The target is the phosphocarrier protein HPr from Anaerobiospirillum.

Target sequence: MIEVTYKLTDPRGMHARPAGQLVKVLSGFKSSVQLGSGANRVDGKRLLAVMKLAMQQGDDLTLVFEGEDEAEAAKTAEEFLKQNL

Starting binder sequence: MEEIIKYLEEIIKKLRENGEISEEDVERLIEVFKNDLVKYVKDEDLKEELEILAENFYKLFLEEAKELSEKEREIVKNFKLERLSYLIEKLKSQ

Predicted starting complex, target first:
């Protein structure tokens, strides 16, 4: 189990384009992923659920990975977040 | 290319006016992204965007978008409008 926390920097927050790209990235791994803020966490492979979080600039996004490829998934997701959000 | 852009603009109009489009429209959009539009696009980044769009619309259409609340319908509508508007903008600037 690996937990990653990332502070959103994009002025539009988790808007449609990067949200769709992130869900595609996460769906490529076997590990389960929960993402959100505080107690409000959702399945990161479900696009509508991710959009419903309405994460904004400055929010701390937490991702929790659990599975066979959790290390690779966490590393890839963190790199994506740094380059796109 | 003009014909495809016109089609996409008609879909955007349906979304703005009705708040949604039919399952048949979504299935056709996915076909357009994967099979028709890729033939005319020269920008490699835009080709990758088409694949992502197809998967995103597939996920929303087939896996998630069932029995949506009013708020959820608005989120899905805005997602579709935002992604299609971005695509049209890129196609016109190509």
């Amino acid at each position: 189990m690996i937990e990653v926390t990332y502070k959103l920097t994009d002025p539009r927050g988790m808007h449609a384009r990067p949200a769709g790209q992130l869900v595609k990235v996460l769906s490529g791994f076997k590990s389960s992923v929960q993402l959100g803020s505080g107690a409000n966490r959702v399945d990161g492979k479900r696009l509508l659920a991710v959009m419903k979080l309405a994460m904004q600039q400055g929010d701390d996004l937490t991702l929790v990975f659990e599975g066979e490829d959790e290390a690779e998934a966490a590393k890839t997701a963190e790199e994506f977040l740094k380059q796109n959000l | 290319m003009e014909e495809i852009i016109k089609y996409l603009e008609e879909i955007i109009k349906k979304l703005r006016e009705n708040g949604e489009i039919s399952e048949e429209d979504v299935e056709r959009l996915i076909e357009v992204f994967k099979n028709d539009l890729v033939k005319y696009v020269k920008d490699e980044d835009l080709k990758e965007e088409l694949e992502i769009l197809a998967e995103n619309f597939y996920k929303l259409f087939l896996e998630e978008a069932k029995e949506l609340s009013e708020k959820e319908r608005e989120i899905v509508k805005n997602f579709k409008l935002e992604r299609l508007s971005y695509l049209i903008e890129k196609l016109k600037s190509q």

All structures and effects of sequence changes described here are computed predictions, not measurements.

Design 1 makes the edit E64I in helix 3 of the binder, where Glu64 lies against target Arg46 and hydrogen-bonds to the backbone of Leu47 and Leu48. The predicted effect is strongly negative, and the starting sequence remains the working design. No reliable binding arrangement emerges. Isoleucine offers neither hydrogen bonds nor a negative charge beside the arginine, which probably accounts for the loss.

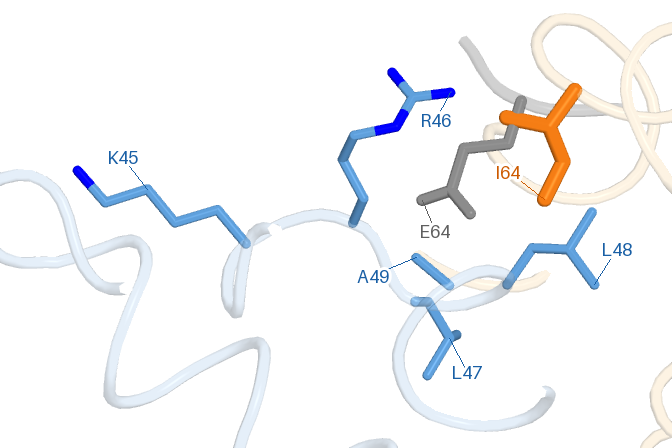
E64I, overlaid on the earlier pose, near target Arg46, Leu47 and Leu48, with the old side chain gray, the new one orange and target residues blue. Only one of the repeated predictions is pictured each time, with dashes for its possible hydrogen bonds; only those that persist from model to model count as bonds in the text.

Design 2 combines L60F, L68Q, E72A and I75V. Leu60 in helix 3 contacts target Leu47 and Leu48, and Leu68 in the following loop grazes Leu48. In helix 4, Glu72 touches target Leu48 and forms a salt bridge with Lys52, while Ile75 meets Leu48, Met51 and Lys52. The calculation heavily disfavors the set and cannot place the binder with confidence. Reshaping a hydrophobic cluster and removing a charge pair could each be costly, but their effects cannot be separated.

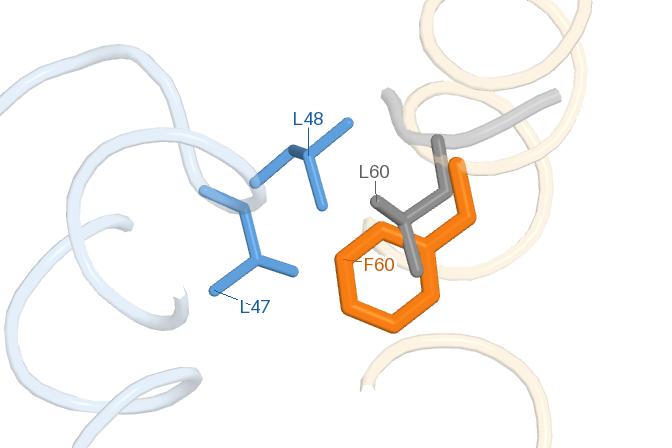
L60F, overlaid on the earlier pose, beside target Leu47 and Leu48.

Design 3 introduces N56Q in helix 3. Asn56 hydrogen-bonds to the backbone of target Gly20 and rests against that residue and Leu47. The variant underperforms by a wide margin in silico, and its position on the target is uncertain. Glutamine keeps the amide but adds a methylene group, which may fit poorly so close to the target's main chain.

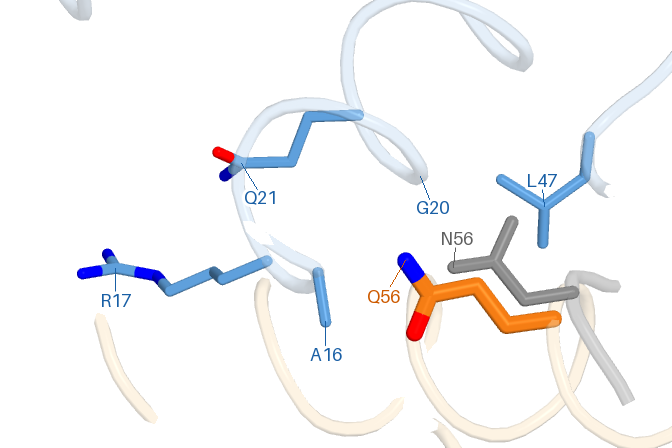
N56Q near target Gly20, Gln21 and Leu47.

Design 4 reverses a charge in helix 4 with R83E, at a position where arginine touches target Ala16 and Arg17. The edit is predicted to improve binding and enters the working design. Glu83 forms a salt bridge with target Arg17, so the likely benefit is attraction in place of repulsion. Other contacts shift as well. Binder Glu63 pairs with target Arg46 and touches Leu48, Glu64 loses its contact with Arg46 and its bond to the Leu47 backbone, and Ile52 leaves Gln21.

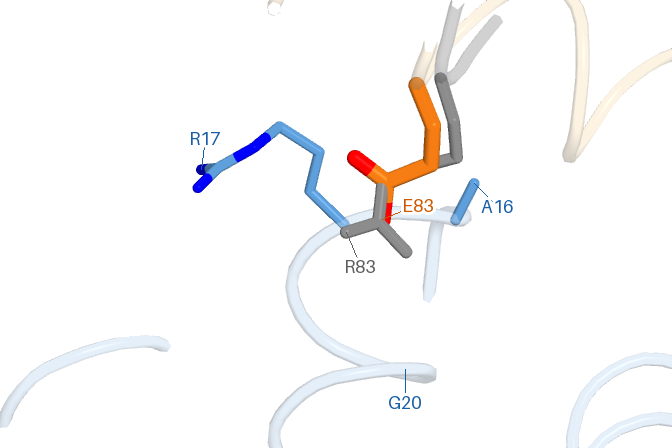
R83E near target Ala16, Arg17 and Gly20.

Design 5 applies Y86W farther along helix 4, where Tyr86 lies against target Arg17. The calculation favors the edit, and it is carried forward with R83E. Trp86 keeps the contact, and binder Glu49 gains a hydrogen bond to target Gln21. The larger indole ring may offer a better surface for the arginine's flat, positively charged guanidinium group.

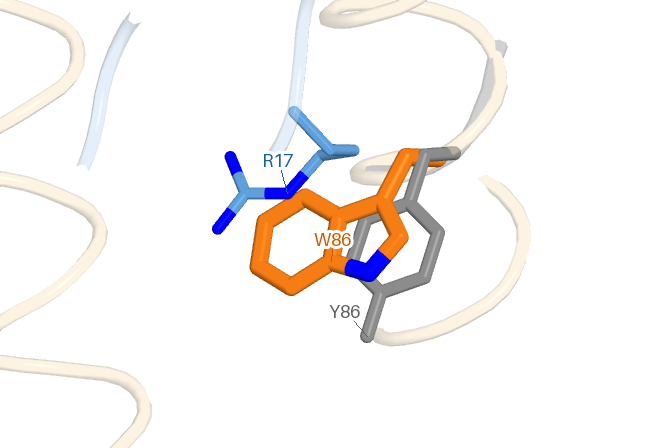
Y86W beside target Arg17.

Design 6 carries E49Q, E55D, L68E and E83N. Glu49 in helix 3 and Glu83 both form salt bridges with target Arg17, and Glu49 also bonds to Gln21. Glu55 in helix 3 pairs with target Lys24, and Leu68 brushes Leu48. Together the edits have a negative predicted effect and are not kept. Gln49 retains only the bond to Gln21, Asp55 touches Lys24 without a salt bridge, Glu68 has no lasting contact, and Asn83 only skims Ala16 and Arg17. Binder Glu63 also trades its pairing with target Arg46 for a bond to the Leu47 backbone. The combined loss of charge pairs plausibly outweighs the few contacts gained.

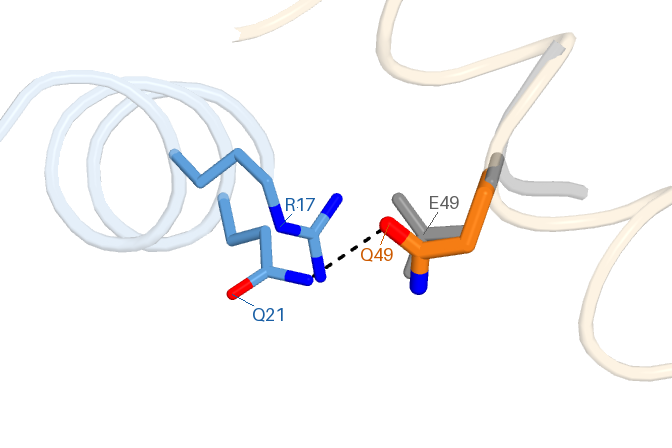
E49Q near target Arg17 and Gln21.

Design 7 brings together E49D, I52D, E82Q and E83L. Glu49 and Glu83 pair with target Arg17, and Ile52 in helix 3 leans on Lys24. Glu82 in helix 4 touches target His15 and Ala16 and hydrogen-bonds to His15 and the backbone of Ala16 and Arg17. Predicted binding is severely impaired, with no dependable model of the complex. Removing two neighboring carboxylates near Arg17 is a possible cause, although the helix 3 edits may contribute.

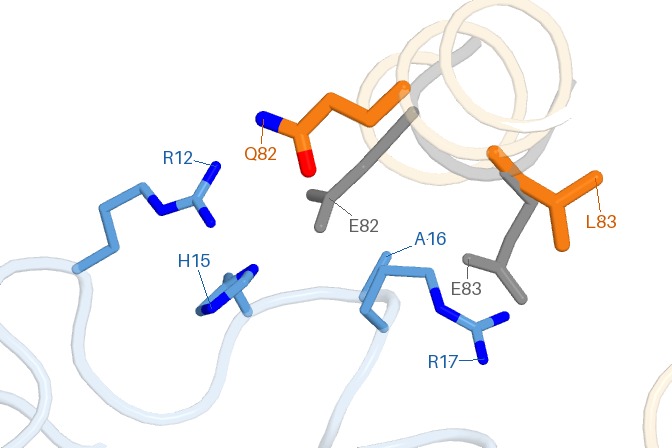
E82Q and E83L, overlaid on the earlier pose, near target Arg12, His15, Ala16 and Arg17.

Design 8 consists of E55I, E63I, V76I and E82R. Glu55 pairs with target Lys24, and Glu63 in helix 3 pairs with Arg46 and touches Leu48. Val76 in helix 4 makes slight contact with Leu48, while Glu82 bonds to His15 and the adjoining backbone. This variant falls far short of the working design in silico and has no well-defined placement. It removes three acids and adds an arginine opposite a basic surface, so an electrostatic mismatch is likely, though no single edit can be blamed.

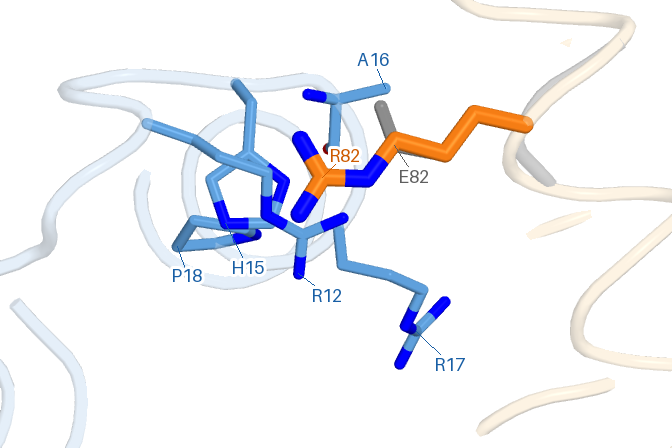
E82R, overlaid on the earlier pose, near target Arg12, His15, Ala16 and Arg17.

Design 9 returns to N56Q, now alongside Glu83 and Trp86. Here Asn56 bonds to the backbone of target Gly20 and touches Leu47. The edit is again strongly disfavored by the calculation. Gln56 preserves both interactions and presses against Gly20, and binder Val76 gains contact with target Leu48. However, binder Lys59 loses its hydrogen bond to target Ser27, and Phe79 loses contact with Met51. The longer side chain may disturb how the two helices sit on the target, which would fit the result in both backgrounds.

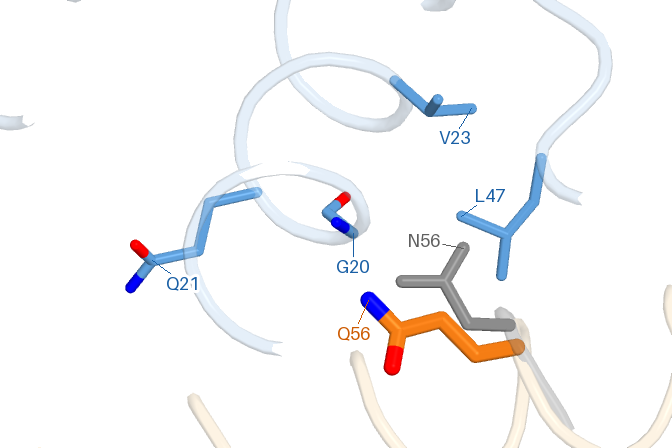
N56Q near target Gly20, Gln21, Val23 and Leu47.

Design 10 makes the single edit I52Q, replacing the isoleucine that rests against target Lys24. The predicted effect is large and negative. Gln52 touches both Gln21 and Lys24, but binder Asn56 loses its bond to the target Gly20 backbone and Glu72 loses contact with Leu48. A branched hydrophobic residue may sit better against the lysine's aliphatic stem and help keep Asn56 in place.

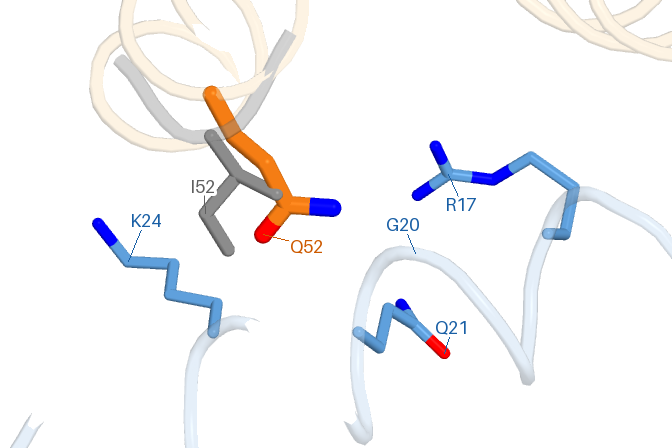
I52Q near target Arg17, Gly20, Gln21 and Lys24.

Design 11 combines I52E, E55R, E82L and W86F. Ile52 and Glu55 both engage target Lys24, the latter through a salt bridge. Glu82 bonds to target His15 and the nearby backbone, and Trp86 lies against Arg17. The combination is predicted to impair binding greatly, and the calculation finds no convincing arrangement. Arg55 would face a like charge and Leu82 cannot accept hydrogen bonds, but either explanation is tentative with all these edits present.

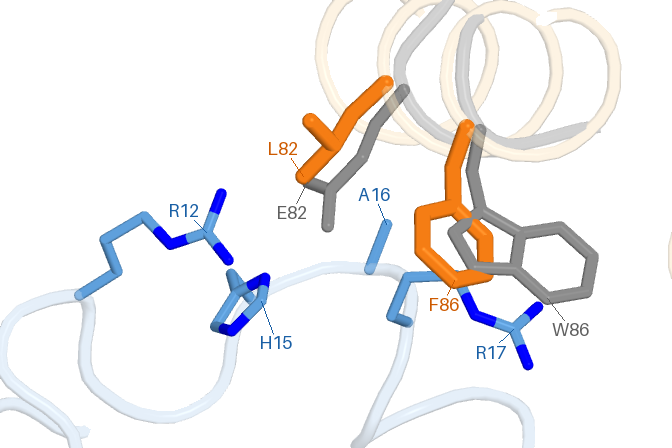
E82L and W86F, overlaid on the earlier pose, near target Arg12, His15, Ala16 and Arg17.

Design 12 introduces I52E, E63W, F79D and W86D. Ile52 touches target Lys24, Glu63 meets Arg46 and Leu48, and Trp86 contacts Arg17. Phe79 in helix 4 sits among target Ala16, Gly20, Leu47 and Met51. In silico the variant underperforms badly, leaving its binding position unresolved. Burying an aspartate in the nonpolar site of Phe79 is one likely penalty among several. Adding net negative charge does not appear sufficient, even against this basic surface.

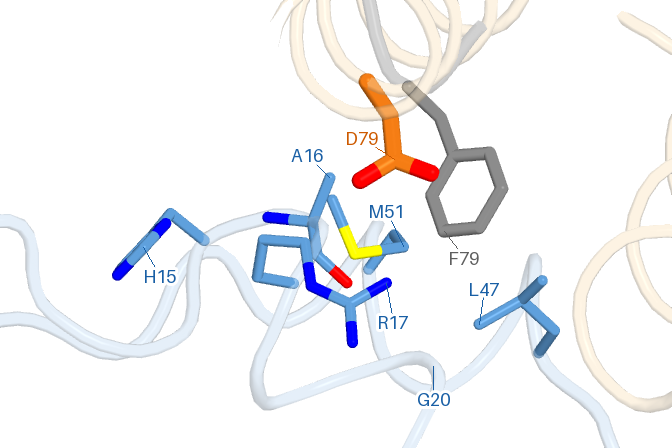
F79D, overlaid on the earlier pose, among target Ala16, Gly20, Leu47 and Met51.

Design 13 applies K59E in helix 3, where Lys59 touches target Val23 and hydrogen-bonds to Ser27. The calculation strongly disfavors the edit and yields no trustworthy complex. Glutamate may be unable to replace the lysine's contacts in this background, where binder Glu63 sits one turn away and already pairs with target Arg46, but the cause is unclear.

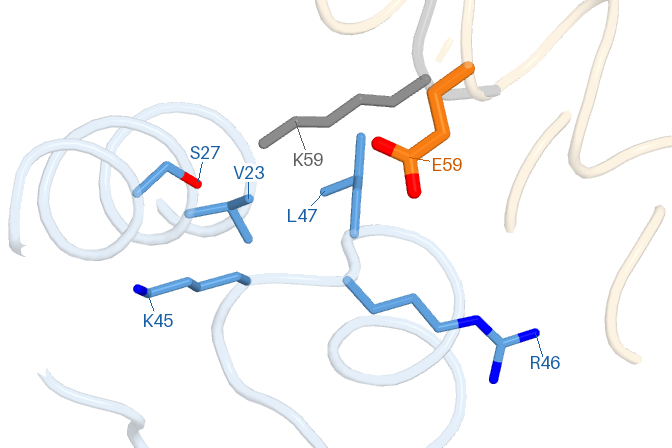
K59E, overlaid on the earlier pose, near target Val23, Ser27, Lys45 and Arg46.

Design 14 carries E72S. Glu72 reaches across target Leu48 and forms a salt bridge with Lys52. The predicted effect is negative, so glutamate stays. Ser72 still hydrogen-bonds to the lysine, but a short, neutral side chain probably cannot make up for the lost charge pair and the lost contact with Leu48.

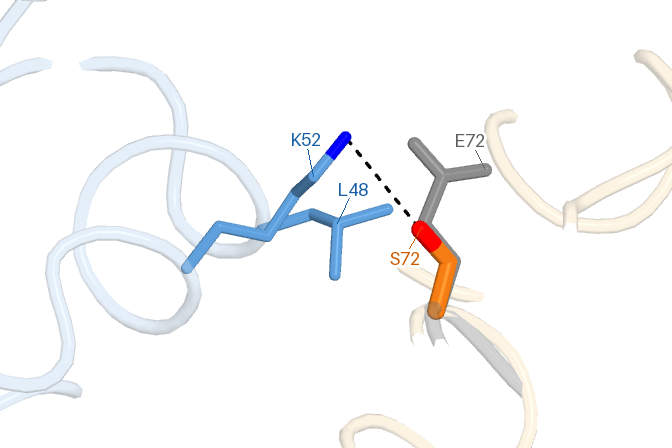
E72S beside target Leu48 and Lys52.

Design 15 shortens a side chain with E83D, at the position where Glu83 lies along target Arg17 and pairs with it. Binding is predicted to suffer substantially, and the binder can no longer be positioned reliably. Because the charge is unchanged, the result suggests that this site needs the reach of glutamate as well as its carboxylate.

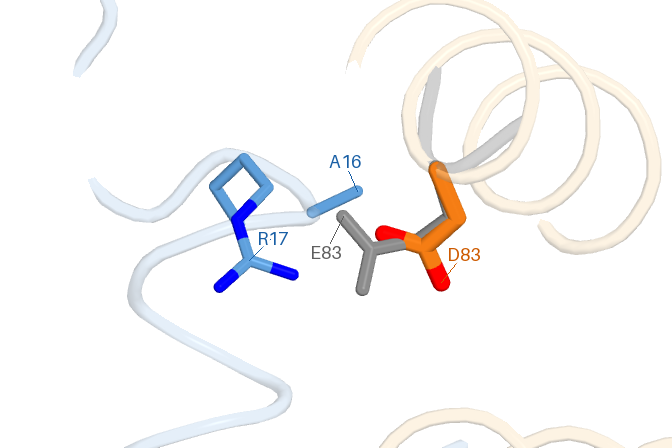
E83D, overlaid on the earlier pose, near target Ala16 and Arg17.

Design 16 groups K59E, F61H, E63D and E67G. Lys59 contacts target Val23 and Ser27, and Glu63 pairs with Arg46 and touches Leu48. Phe61 in helix 3 and Glu67 in the loop after it have no persistent contact with the target. The variant outperforms the working design in silico, and all four edits are adopted. Glu59 forms salt bridges with target Lys24 and Arg46 and a hydrogen bond to the Leu47 backbone. Asp63 keeps the interactions with Arg46 and Leu48, while His61 and Gly67 stay clear of the target. Since K59E alone is strongly disfavored, the predicted gain depends on at least one accompanying edit. The shorter Asp63 may leave room for Glu59 at Arg46, or the other two edits may adjust the binder's shape.

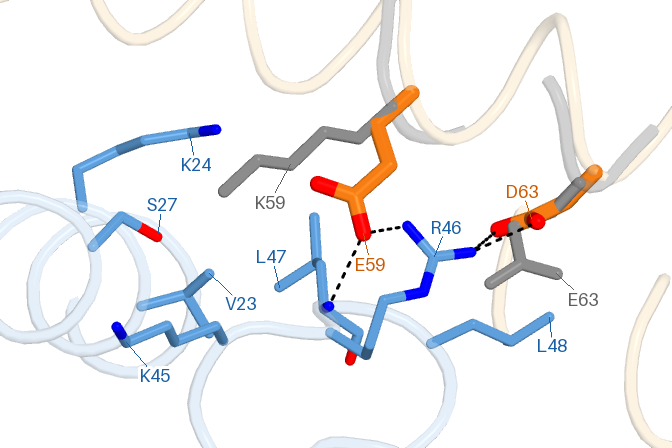
K59E and E63D near target Lys24, Arg46, Leu47 and Leu48.

Design 17 makes E49Q on its own, replacing the glutamate that pairs with target Arg17 and bonds to Gln21. The predicted effect is essentially neutral, and the working design retains Glu49. Gln49 hydrogen-bonds to both target residues, so charge seems dispensable here, perhaps because binder Glu83 still pairs with Arg17. This also hints that the loss in design 6 owes more to its other edits, although the backgrounds differ.

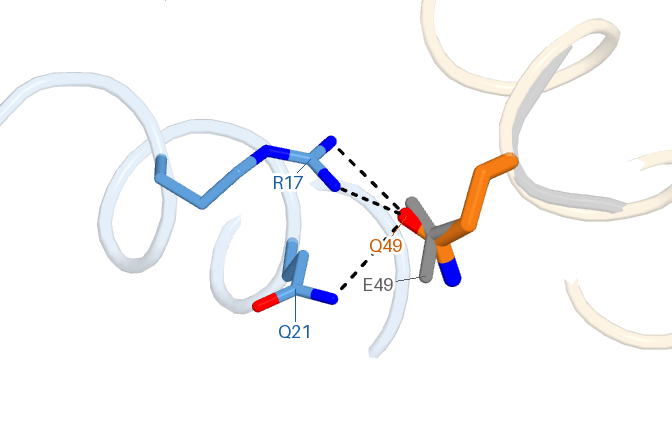
E49Q beside target Arg17 and Gln21.

The best design overall is design 16, which differs from the start by K59E, F61H, E63D, E67G, R83E and Y86W. The calculation favors it far above the starting binder and models its interface with confidence.

Final binder sequence: MEEIIKYLEEIIKKLRENGEISEEDVERLIEVFKNDLVKYVKDEDLKEELEILAENFYELHLDEAKGLSEKEREIVKNFKLEELSWLIEKLKSQ

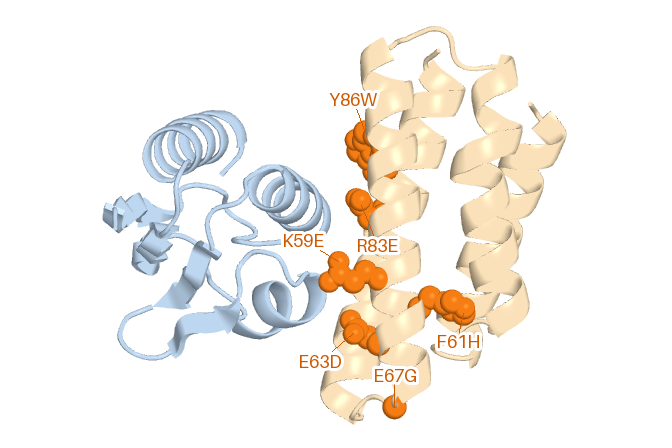
The whole final complex, with the target pale blue, the binder pale orange and side chains that differ from the start as orange spheres.

Against this target, the predictions favor two helices that present a hydrophobic center bordered by well-placed acids. Binder Leu60, Ile75 and Phe79 together cover the nonpolar patch of target Ala16, Leu47, Leu48 and Met51, although none is edited in isolation. Target Arg17 is best served by glutamate at binder position 83 and tryptophan at 86, with either glutamate or glutamine at 49. Binder Glu82 bonds to target His15 and the adjoining backbone, and every combination that replaces it is disfavored. On the other side, the predictions favor Glu72 against target Lys52, and Glu59 with Asp63 around Arg46, that pair being supported only in the company of His61 and Gly67. Between these sites, they prefer hydrophobic Ile52 against target Lys24 and the short amide of Asn56 at the Gly20 backbone.

The predictions argue against a positive charge facing target Arg17, isoleucine in place of binder Glu64 in the starting design, glutamine at 52 or 56, serine at 72, and K59E by itself. They also caution against treating similar residues as interchangeable, since one methylene too many at position 56 or too few at 83 carries a large computed penalty.